Q: The target is a cupin domain-containing protein from Solirubrobacter, possibly just one domain of it: MTSFHRLDQLTPTQAFPGISFRHVHGEQLTFSVFELEPDAELPRHSHHNEQAGLCTRGSLTFSTADGDKEVGPGEIWMIPAHEEHGGRSGPDGATVVEVFAPAREDWPR
The starting binder is an antibody Fv: VH: QVQLQQSGPELVRPGVSVKISCKGSGYTFKYHKMHWVKQSHAESLEWIGVIDPENGKKNYNQKFKDKATMTVDISSSTAYLELARLTSEDSAIYYCAREHEFQDFPAYWGQGTLVTVSS VL: DIVMTQTPKFLLVSAGDKVTITCKASQSVKFVLTWYQQKPGQSPKLLIYYATLRHTGVPDRFTGSGYGTDFTFTISTVQAEDLAVYFCQQGAEKPYTFGGGTKVEIK

Predicted starting complex, target first:
């Protein structure tokens, strides 16, 4: 059954210092929106989920094996399952939409 | 709710091997890494290693590389720690611990398994 | 290996006192620093991860701070139930390593 949500009515969860998110679980995926404070650090990590993202505000610099890659509004990324990734938000922070498959059912509500 | 149930206490002779079990429930076992930690004294915790059940990848603390073997059985949702050629220095409480939701560190701990190596 | 130096080793305090425990890493671990509580006869329990974030259900009297090499754990108003050994642990570099523990007694 189709469900509808308002971002501002979802409970935020702090994932890392300076990084919070709001999310909705489906059966096969998790839809989420992350808010990153200016210069927030995302430690290198990995997970079993494939991850796709879109930047809607600000900037985020990914750490990759081939060096850094900065993304801004309108830019999209795909991260394969188990691939280690990290990053840092820019001086104005960032807002990013991220989708995970399979769903991240172990996230708190 | 994440729950980790470890096998019971072991009293063994020097030179014997022991295999400790850790059964996970309340989560999808293959999606989360399992850590093992040794506690020799109230103030002595040592990280033994971590195993990823989904792909079998392991990382050992070099100190334990020739002592400990980590394995998993996904069908029974059970992680195992085998300790070889036991000596009195291996007498300790051994914990399994599942990784945290956001990063790979010991977050949810089993009750511990006491291993006593008799003199 | 990163050496975690935890001080003090022992604290005897009265209920209502502020408890402060420090951990110093031999090299930077940024904010990848965890605090555990181990009550007598129990396994360790996660209190704080990433130096400052409380795990779900942890009372707000438990706080952590620090970045890099110097970290502080505080119980703002200690209660009788907080009698435990407290450990820090760095998770920035394998092998993960623990501090030597701080035994907190209430009296």
């Amino acid at each position: 059954m189709t469900s509808f949500h308002r971002l501002d009515q979802l409970t935020p969860t702090q994932a890392f210092p300076g990084i919070s998110f709001r999310h909705v679980h489906g059966e096969q995926l998790t839809f989420s929106v992350f808010e990153l404070e200016p210069d927030a650090e995302l430690p290198r990590h990995s997970h079993h989920n494939e991850q796709a993202g879109l930047c809607t505000r600000g900037s985020l610099t990914f750490s990759t094996a081939d060096g850094d890659k900065e993304v801004g509004p309108g830019e999209i990324w795909m991260i394969p399952a188990h691939e280690e990734h990290g990053g840092r938000s820019g001086p104005d922070g960032a807002t990013v939409v991220e989708v995970f498959a399979p769903a991240r059912e172990d996230w708190p509500r | 709710q994440v729950q980790l149930q470890q096998s019971g206490p072991e009293l063994v002779r020097p030179g014997v091997s022991v295999k400790i079990s850790c059964k996970g429930s309340g989560y999808t076992f293959k999606y989360h890494k399992m850590h093992w930690v040794k506690q020799s004294h109230a103030e002595s915790l040592e990280w033994i290693g971590v195993i990823d059940p989904e792909n079998g990848k392991k990382n050992y603390n070099q100190k334990f590389k020739d002592k400990a073997t980590m394995t998993v059985d996904i069908s029974s949702s059970t992680a195992y720690l085998e300790l070889a050629r036991l000596t009195s220095e291996d007498s300790a409480i051994y914990y399994c611990a599942r990784e945290h939701e956001f990063q790979d560190f010991p977050a949810y701990w089993g009750q511990g398994t006491l291993v006593t190596v008799s003199s | 290996d990163i050496v975690m130096t935890q001080t003090p080793k022992f604290l005897l305090v009265s209920a209502g006192d502020k408890v402060t425990i420090t951990c110093k890493a031999s090299q930077s671990v940024k904010f990848v620093l965890t605090w555990y509580q181990q009550k007598p006869g129990q396994s360790p329990k996660l209190l704080i991860y990433y130096a400052t974030l409380r795990h779900t259900g942890v009372p707000d009297r438990f706080t952590g701070s620090g970045y890099g090499t110097d970290f502080t754990f505080t119980i703002s108003t200690v209660q009788a139930e907080d009698l435990a050994v407290y450990f820090c642990q760095q998770g920035a570099e394998k092998p993960y390593t623990f501090g030597g523990g701080t035994k907190v007694e209430i009296k």
What is the site like?

A: It spans strands and loops, with a nonpolar patch around F16 and P17, several histidines, and charged residues such as E41 and D106. Target residues go unprefixed, while H: and L: mark the binder's heavy and light chains, each numbered sequentially. All structures and binding effects here are computed, not measured.

Q: H:H32, in CDR-H1, only grazes D106. Is predicted binding preserved, improved, or reduced following H:H32N?

A: Greatly reduced. The mutant has no reliable pose, and such a faint original contact doesn't explain why. Perhaps the ring supports the loop's shape.

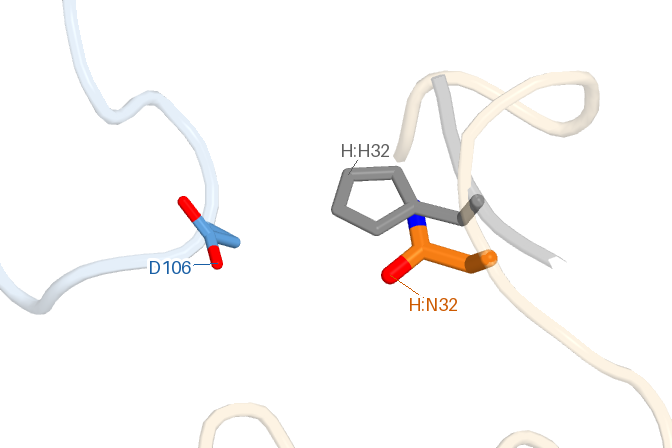
H:H32N near D106, with the old side chain gray, the new one orange and target residues blue. The close-ups each come from a single predicted structure, whose polar contacts are dashed; the discussion ignores those that don't recur across predictions.

Q: L:K30, in CDR-L1, forms a salt bridge with E41. Is L:K30R a predicted improvement or a regression?

A: Neither; it performs on par. Arginine keeps the bridge and the packing against E41, so either positive side chain seems to serve.

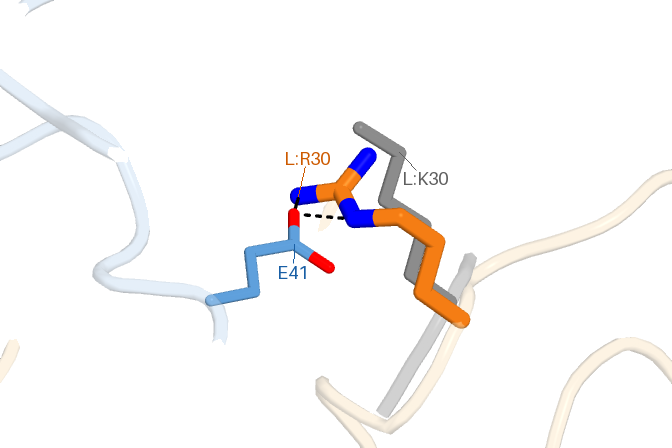
L:K30R beside target E41.

Q: H:Y31, in CDR-H1, rests against H48 and P102. Tighter or looser binding after H:Y31L?

A: Far looser in the prediction, with no dependable pose. Leucine probably cannot replace the broad aromatic face that lies against those two rings.

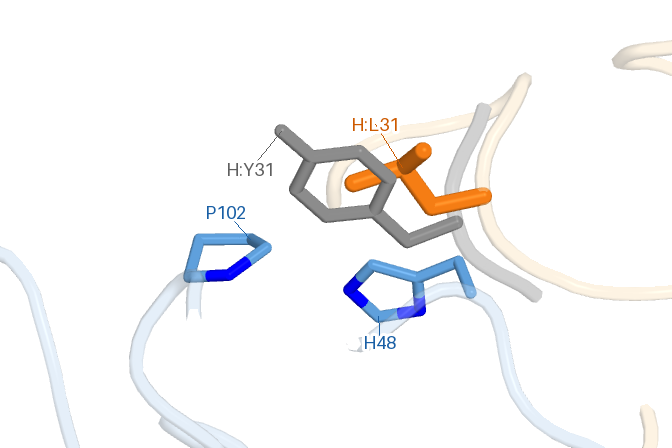
H:Y31L with target H48 and P102.

Q: H:F102, in CDR-H3, packs against A15, F16, F21 and W107. Would H:F102G leave the antibody binding any differently?

A: Yes, more strongly, as modelled, and this mutant replaces the start as the running best. Glycine merely brushes H45 and S46, so its contacts don't explain the gain. Losing the bulky ring may let the loop or the whole binder settle differently.

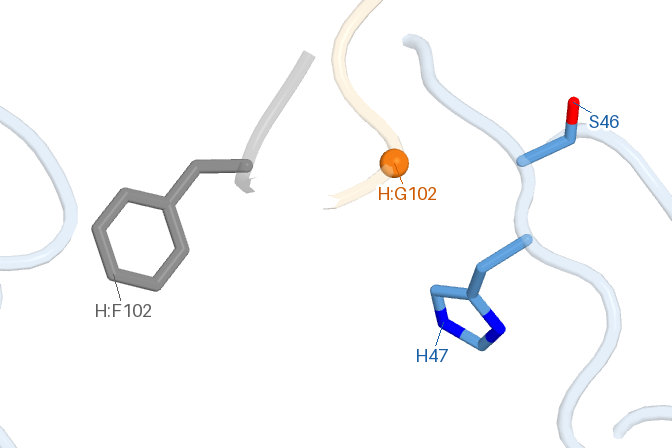
H:F102G near S46 and H47, with the old binder laid onto the new pose.

Q: H:E101, in CDR-H3, makes a backbone hydrogen bond to R104 and touches D106. L:Y50, in CDR-L2, lies against F16, P17 and P43. Does H:E101Y with L:Y50E make the binder stick better?

A: No, predicted binding is much worse, and no trustworthy pose emerges. Tyrosine may crowd the R104 loop, or glutamate may suit the nonpolar patch poorly, but the two effects can't be separated.

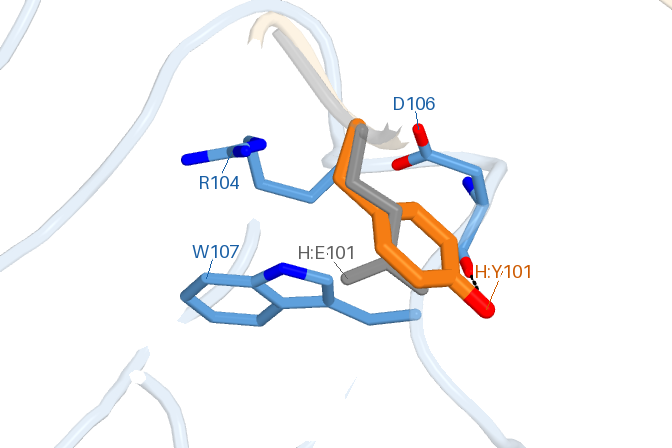
H:E101Y with target R104, D106 and W107.

Q: H:H100, in CDR-H3, has no consistent target contact. Does H:H100F push the expected affinity up or down?

A: Neither direction, it seems. Phenylalanine only just reaches D106, probably too lightly to matter, and the running best keeps histidine.

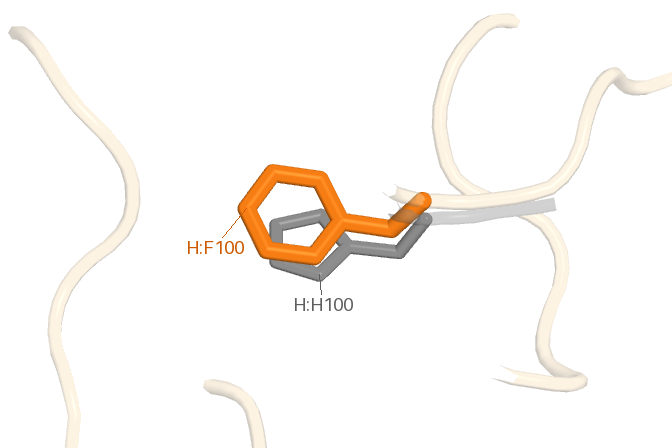
H:H100F, with no target residue close enough to be drawn.

Q: L:L53, in CDR-L2, sits against Q14 and F16. Does L:L53I preserve, improve, or reduce binding?

A: It is predicted to preserve it. Isoleucine meets the same residues, and its similar size and nonpolar character probably make it an even trade.

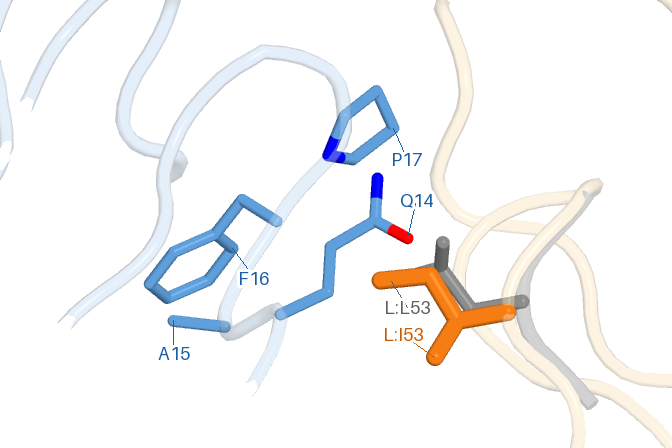
L:L53I with target Q14, A15, F16 and P17.

Q: H:K33, in CDR-H1, hydrogen-bonds to S46, while H:E54, in CDR-H2, hydrogen-bonds to H82 and packs against it. Is H:K33R with H:E54L an improvement or a regression over the running best?

A: A predicted regression. Arginine scarcely reaches S46, and leucine keeps the H82 packing without the bond. Losing these hydrogen bonds is a likely cause, though either mutation could dominate.

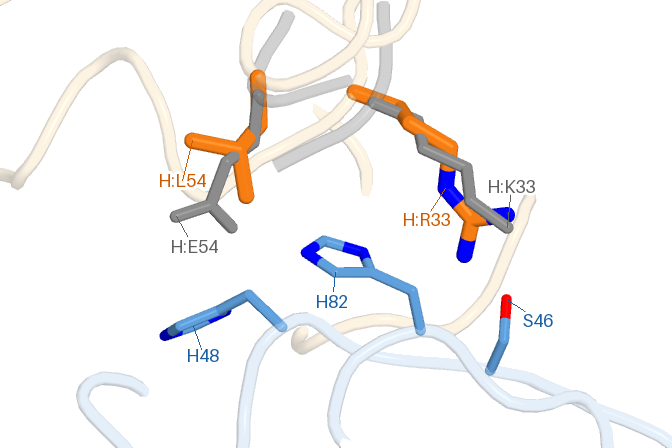
H:E54L and H:K33R with target S46, H48 and H82.

Q: H:N55, in CDR-H2, lightly touches H82. Tighter or looser after H:N55I?

A: Tighter, by prediction, so it joins H:F102G in the running best. Isoleucine packs against H82, probably giving the ring a nonpolar surface to rest on while neighboring residues supply the hydrogen bonds.

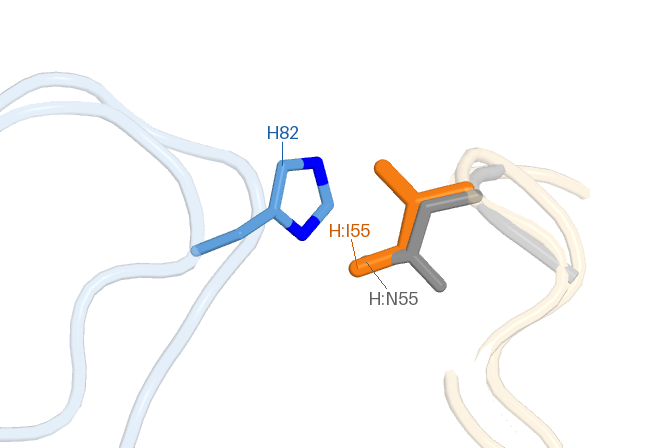
H:N55I beside target H82.

Q: In the running best, H:H32 now packs against E105 and hydrogen-bonds to it, and H:D52, in CDR-H2, hydrogen-bonds to H82. Would a mutant with H:H32R and H:D52Q bind any differently?

A: Yes, it is expected to bind far more weakly. Arginine gains a hydrogen bond to H48 and a salt bridge with D106, while glutamine touches H82 without bonding. Elsewhere, the backbone hydrogen bonds from H:T28 to E105 and H:Y31 to H48 disappear, as does the H:R98 salt bridge with D106. The longer side chains seem to disrupt more than they add.

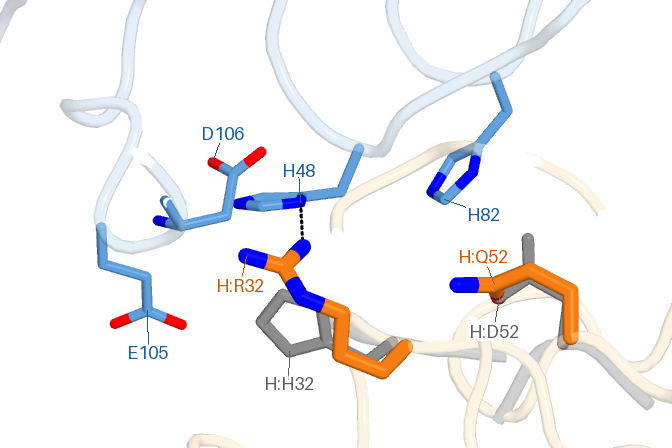
H:H32R and H:D52Q with target H48, H82, E105 and D106.

Q: L:Y50 still covers F16, P17 and P43. Does L:Y50N make the binder stick better?

A: No, computed binding stays roughly where it is. Asparagine keeps F16 and P17 but loses P43, while H:Q103 gains contact with F16, which may compensate. Tyrosine stays.

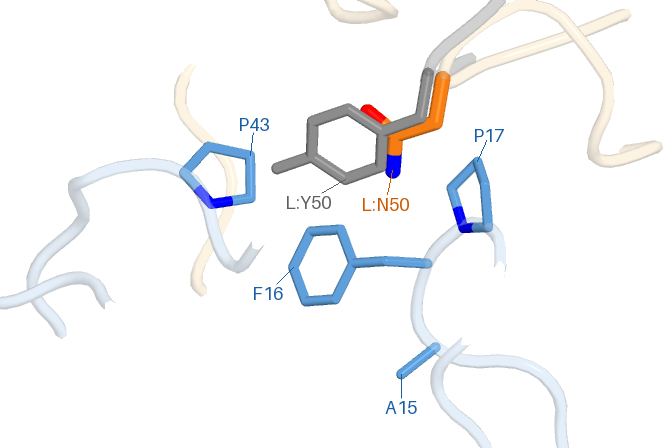
L:Y50N with target A15, F16, P17 and P43.

Q: H:H32 bonds to E105, and H:H100 still has no steady partner. Does H:H32F with H:H100F push affinity up or down?

A: Up, in the prediction, and both enter the running best. H:F32 gives up the hydrogen bond but packs against E105 and D106, H:F100 skims D106, and H:Q103 meets F16. Since H:H100F alone is neutral in an earlier design, the gain may come from H:F32 or from the pairing. A preference for a flat ring at H:32 would also fit the asparagine and arginine results.

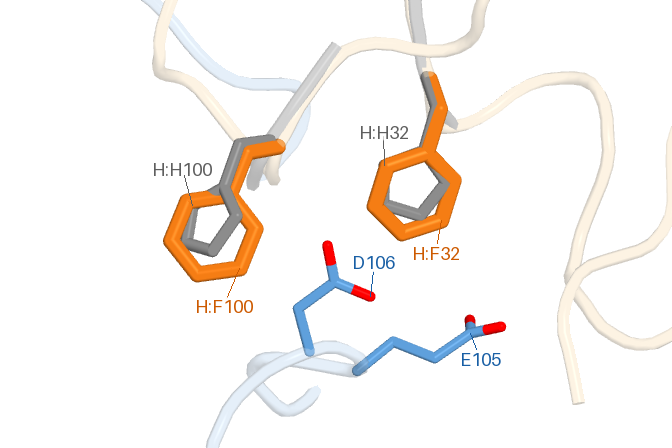
H:H32F and H:H100F with target E105 and D106.

Q: H:D52 hydrogen-bonds to H82, and L:L53 leans on Q14 and F16. Is binding preserved, improved, or reduced following H:D52R with L:L53T?

A: Sharply reduced, as modelled. Arginine hydrogen-bonds to S46 and the H82 backbone, and H:E101 gains a bond to H48. But threonine retains only a faint touch on Q14, and both it and H:Q103 lose F16. The charge reversal, the lost nonpolar packing, or both could be responsible.

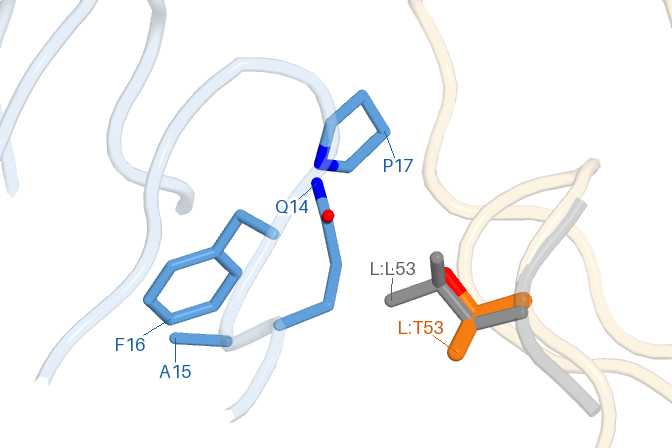
L:L53T with target Q14, A15, F16 and P17.

Q: H:T28, in CDR-H1, hydrogen-bonds to E105 through both backbone and side chain. Tighter or looser after H:T28R?

A: Much looser is the prediction. Arginine hardly touches E105, and both bonds vanish. A short hydroxyl side chain and its backbone apparently hold this carboxylate in a way that a long, oppositely charged one cannot.

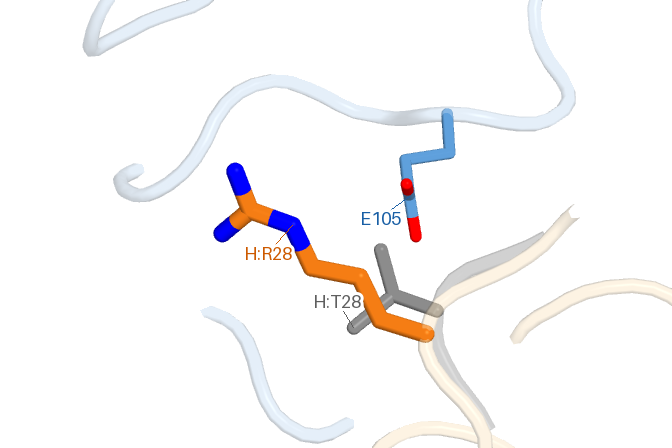
H:T28R beside target E105.

Q: H:D104, in CDR-H3, makes no lasting target contact. Would H:D104N bind any differently from the running best?

A: No, essentially no differently, as computed. Asparagine adds a hydrogen bond to the R44 backbone, which may only repay the cost of displacing water. The mutation is not kept.

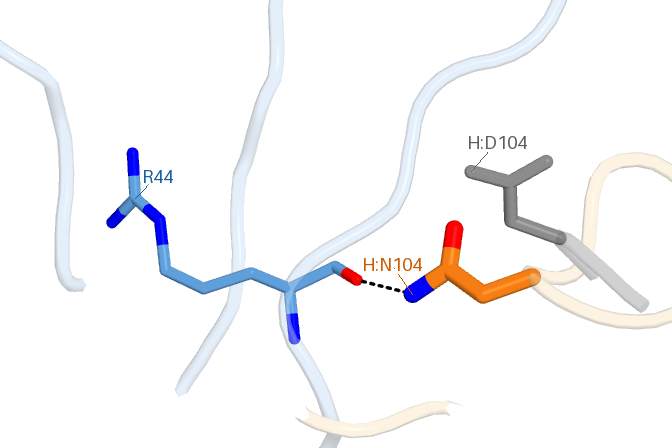
H:D104N beside target R44.

Q: L:Y50 touches F16, P17 and P43. Does removing its hydroxyl with L:Y50F make the binder stick better?

A: No, predicted binding is about level, so tyrosine remains. Phenylalanine holds F16 and P17 but not P43, and H:Q103 picks up H45. As with asparagine, reaching P43 from here looks dispensable.

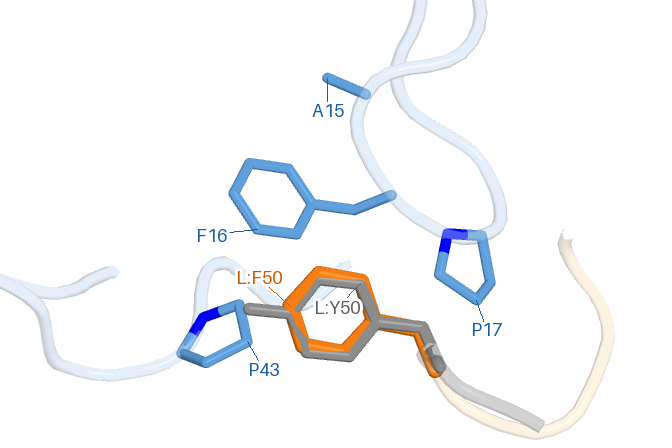
L:Y50F with target A15, F16, P17 and P43.

Q: H:I55 rests against H82. Does H:I55H push the expected affinity up or down?

A: Down. Histidine also packs against H82, so the contacts alone don't explain the drop. With isoleucine ahead of both asparagine and histidine, this position seems to prefer a nonpolar side chain.

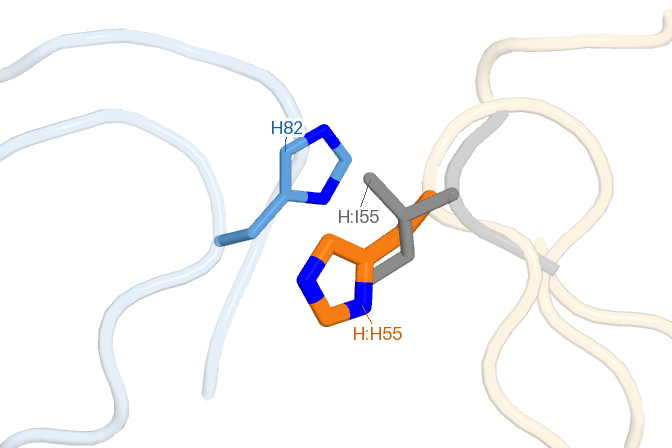
H:I55H beside target H82.

Q: Which design is best overall?

A: The one carrying H:H32F, H:N55I, H:H100F and H:F102G. It is predicted to bind far better than the start, with a confidently modelled interface. Its sequence is: VH: QVQLQQSGPELVRPGVSVKISCKGSGYTFKYFKMHWVKQSHAESLEWIGVIDPEIGKKNYNQKFKDKATMTVDISSSTAYLELARLTSEDSAIYYCAREFEGQDFPAYWGQGTLVTVSS VL: DIVMTQTPKFLLVSAGDKVTITCKASQSVKFVLTWYQQKPGQSPKLLIYYATLRHTGVPDRFTGSGYGTDFTFTISTVQAEDLAVYFCQQGAEKPYTFGGGTKVEIK

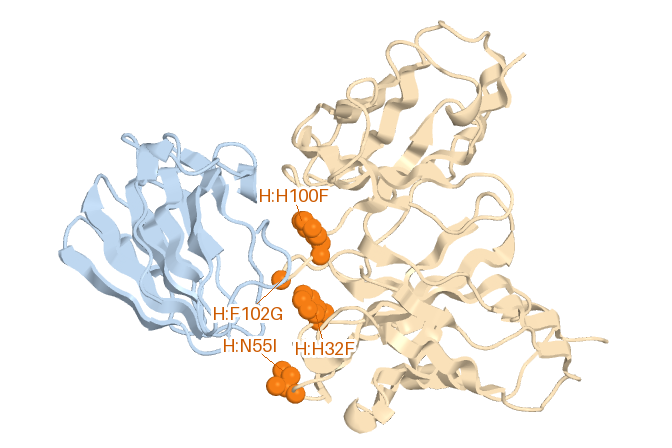
The whole final complex, with the target pale blue, the binder pale orange and side chains that differ from the start as orange spheres.

Q: What does this target want from a binder?

A: Along the loop from R104 to D106, the predictions favor precisely placed polar contacts: H:T28 holding E105, H:R98 pairing with D106, and H:E101 pairing with R104. They also favor aromatic rings nearby, with H:F32 against E105 and D106 and H:Y31 against H48 and P102. At H:102, glycine does better than phenylalanine.

Around H82, they favor hydrogen bonds from the acidic H:D52 and H:E54 beside a nonpolar H:I55, with H:K33 reaching S46, although only H:55 is varied alone. On the light chain, they support a positive residue at L:30 for E41 and nonpolar cover near F16, with leucine or isoleucine at L:53. L:50 accepts tyrosine, phenylalanine or asparagine. L:F31, L:V32 and L:Y67 also make contact, but their preferences are untested.

The predictions argue against leucine at H:31, asparagine at H:32, polar residues at H:55, and arginine at H:28. Longer side chains at H:32, H:33 and H:52 are also suspect, though seen only in paired mutations. A new hydrogen bond or salt bridge appears to be worth little if it displaces contacts already in place.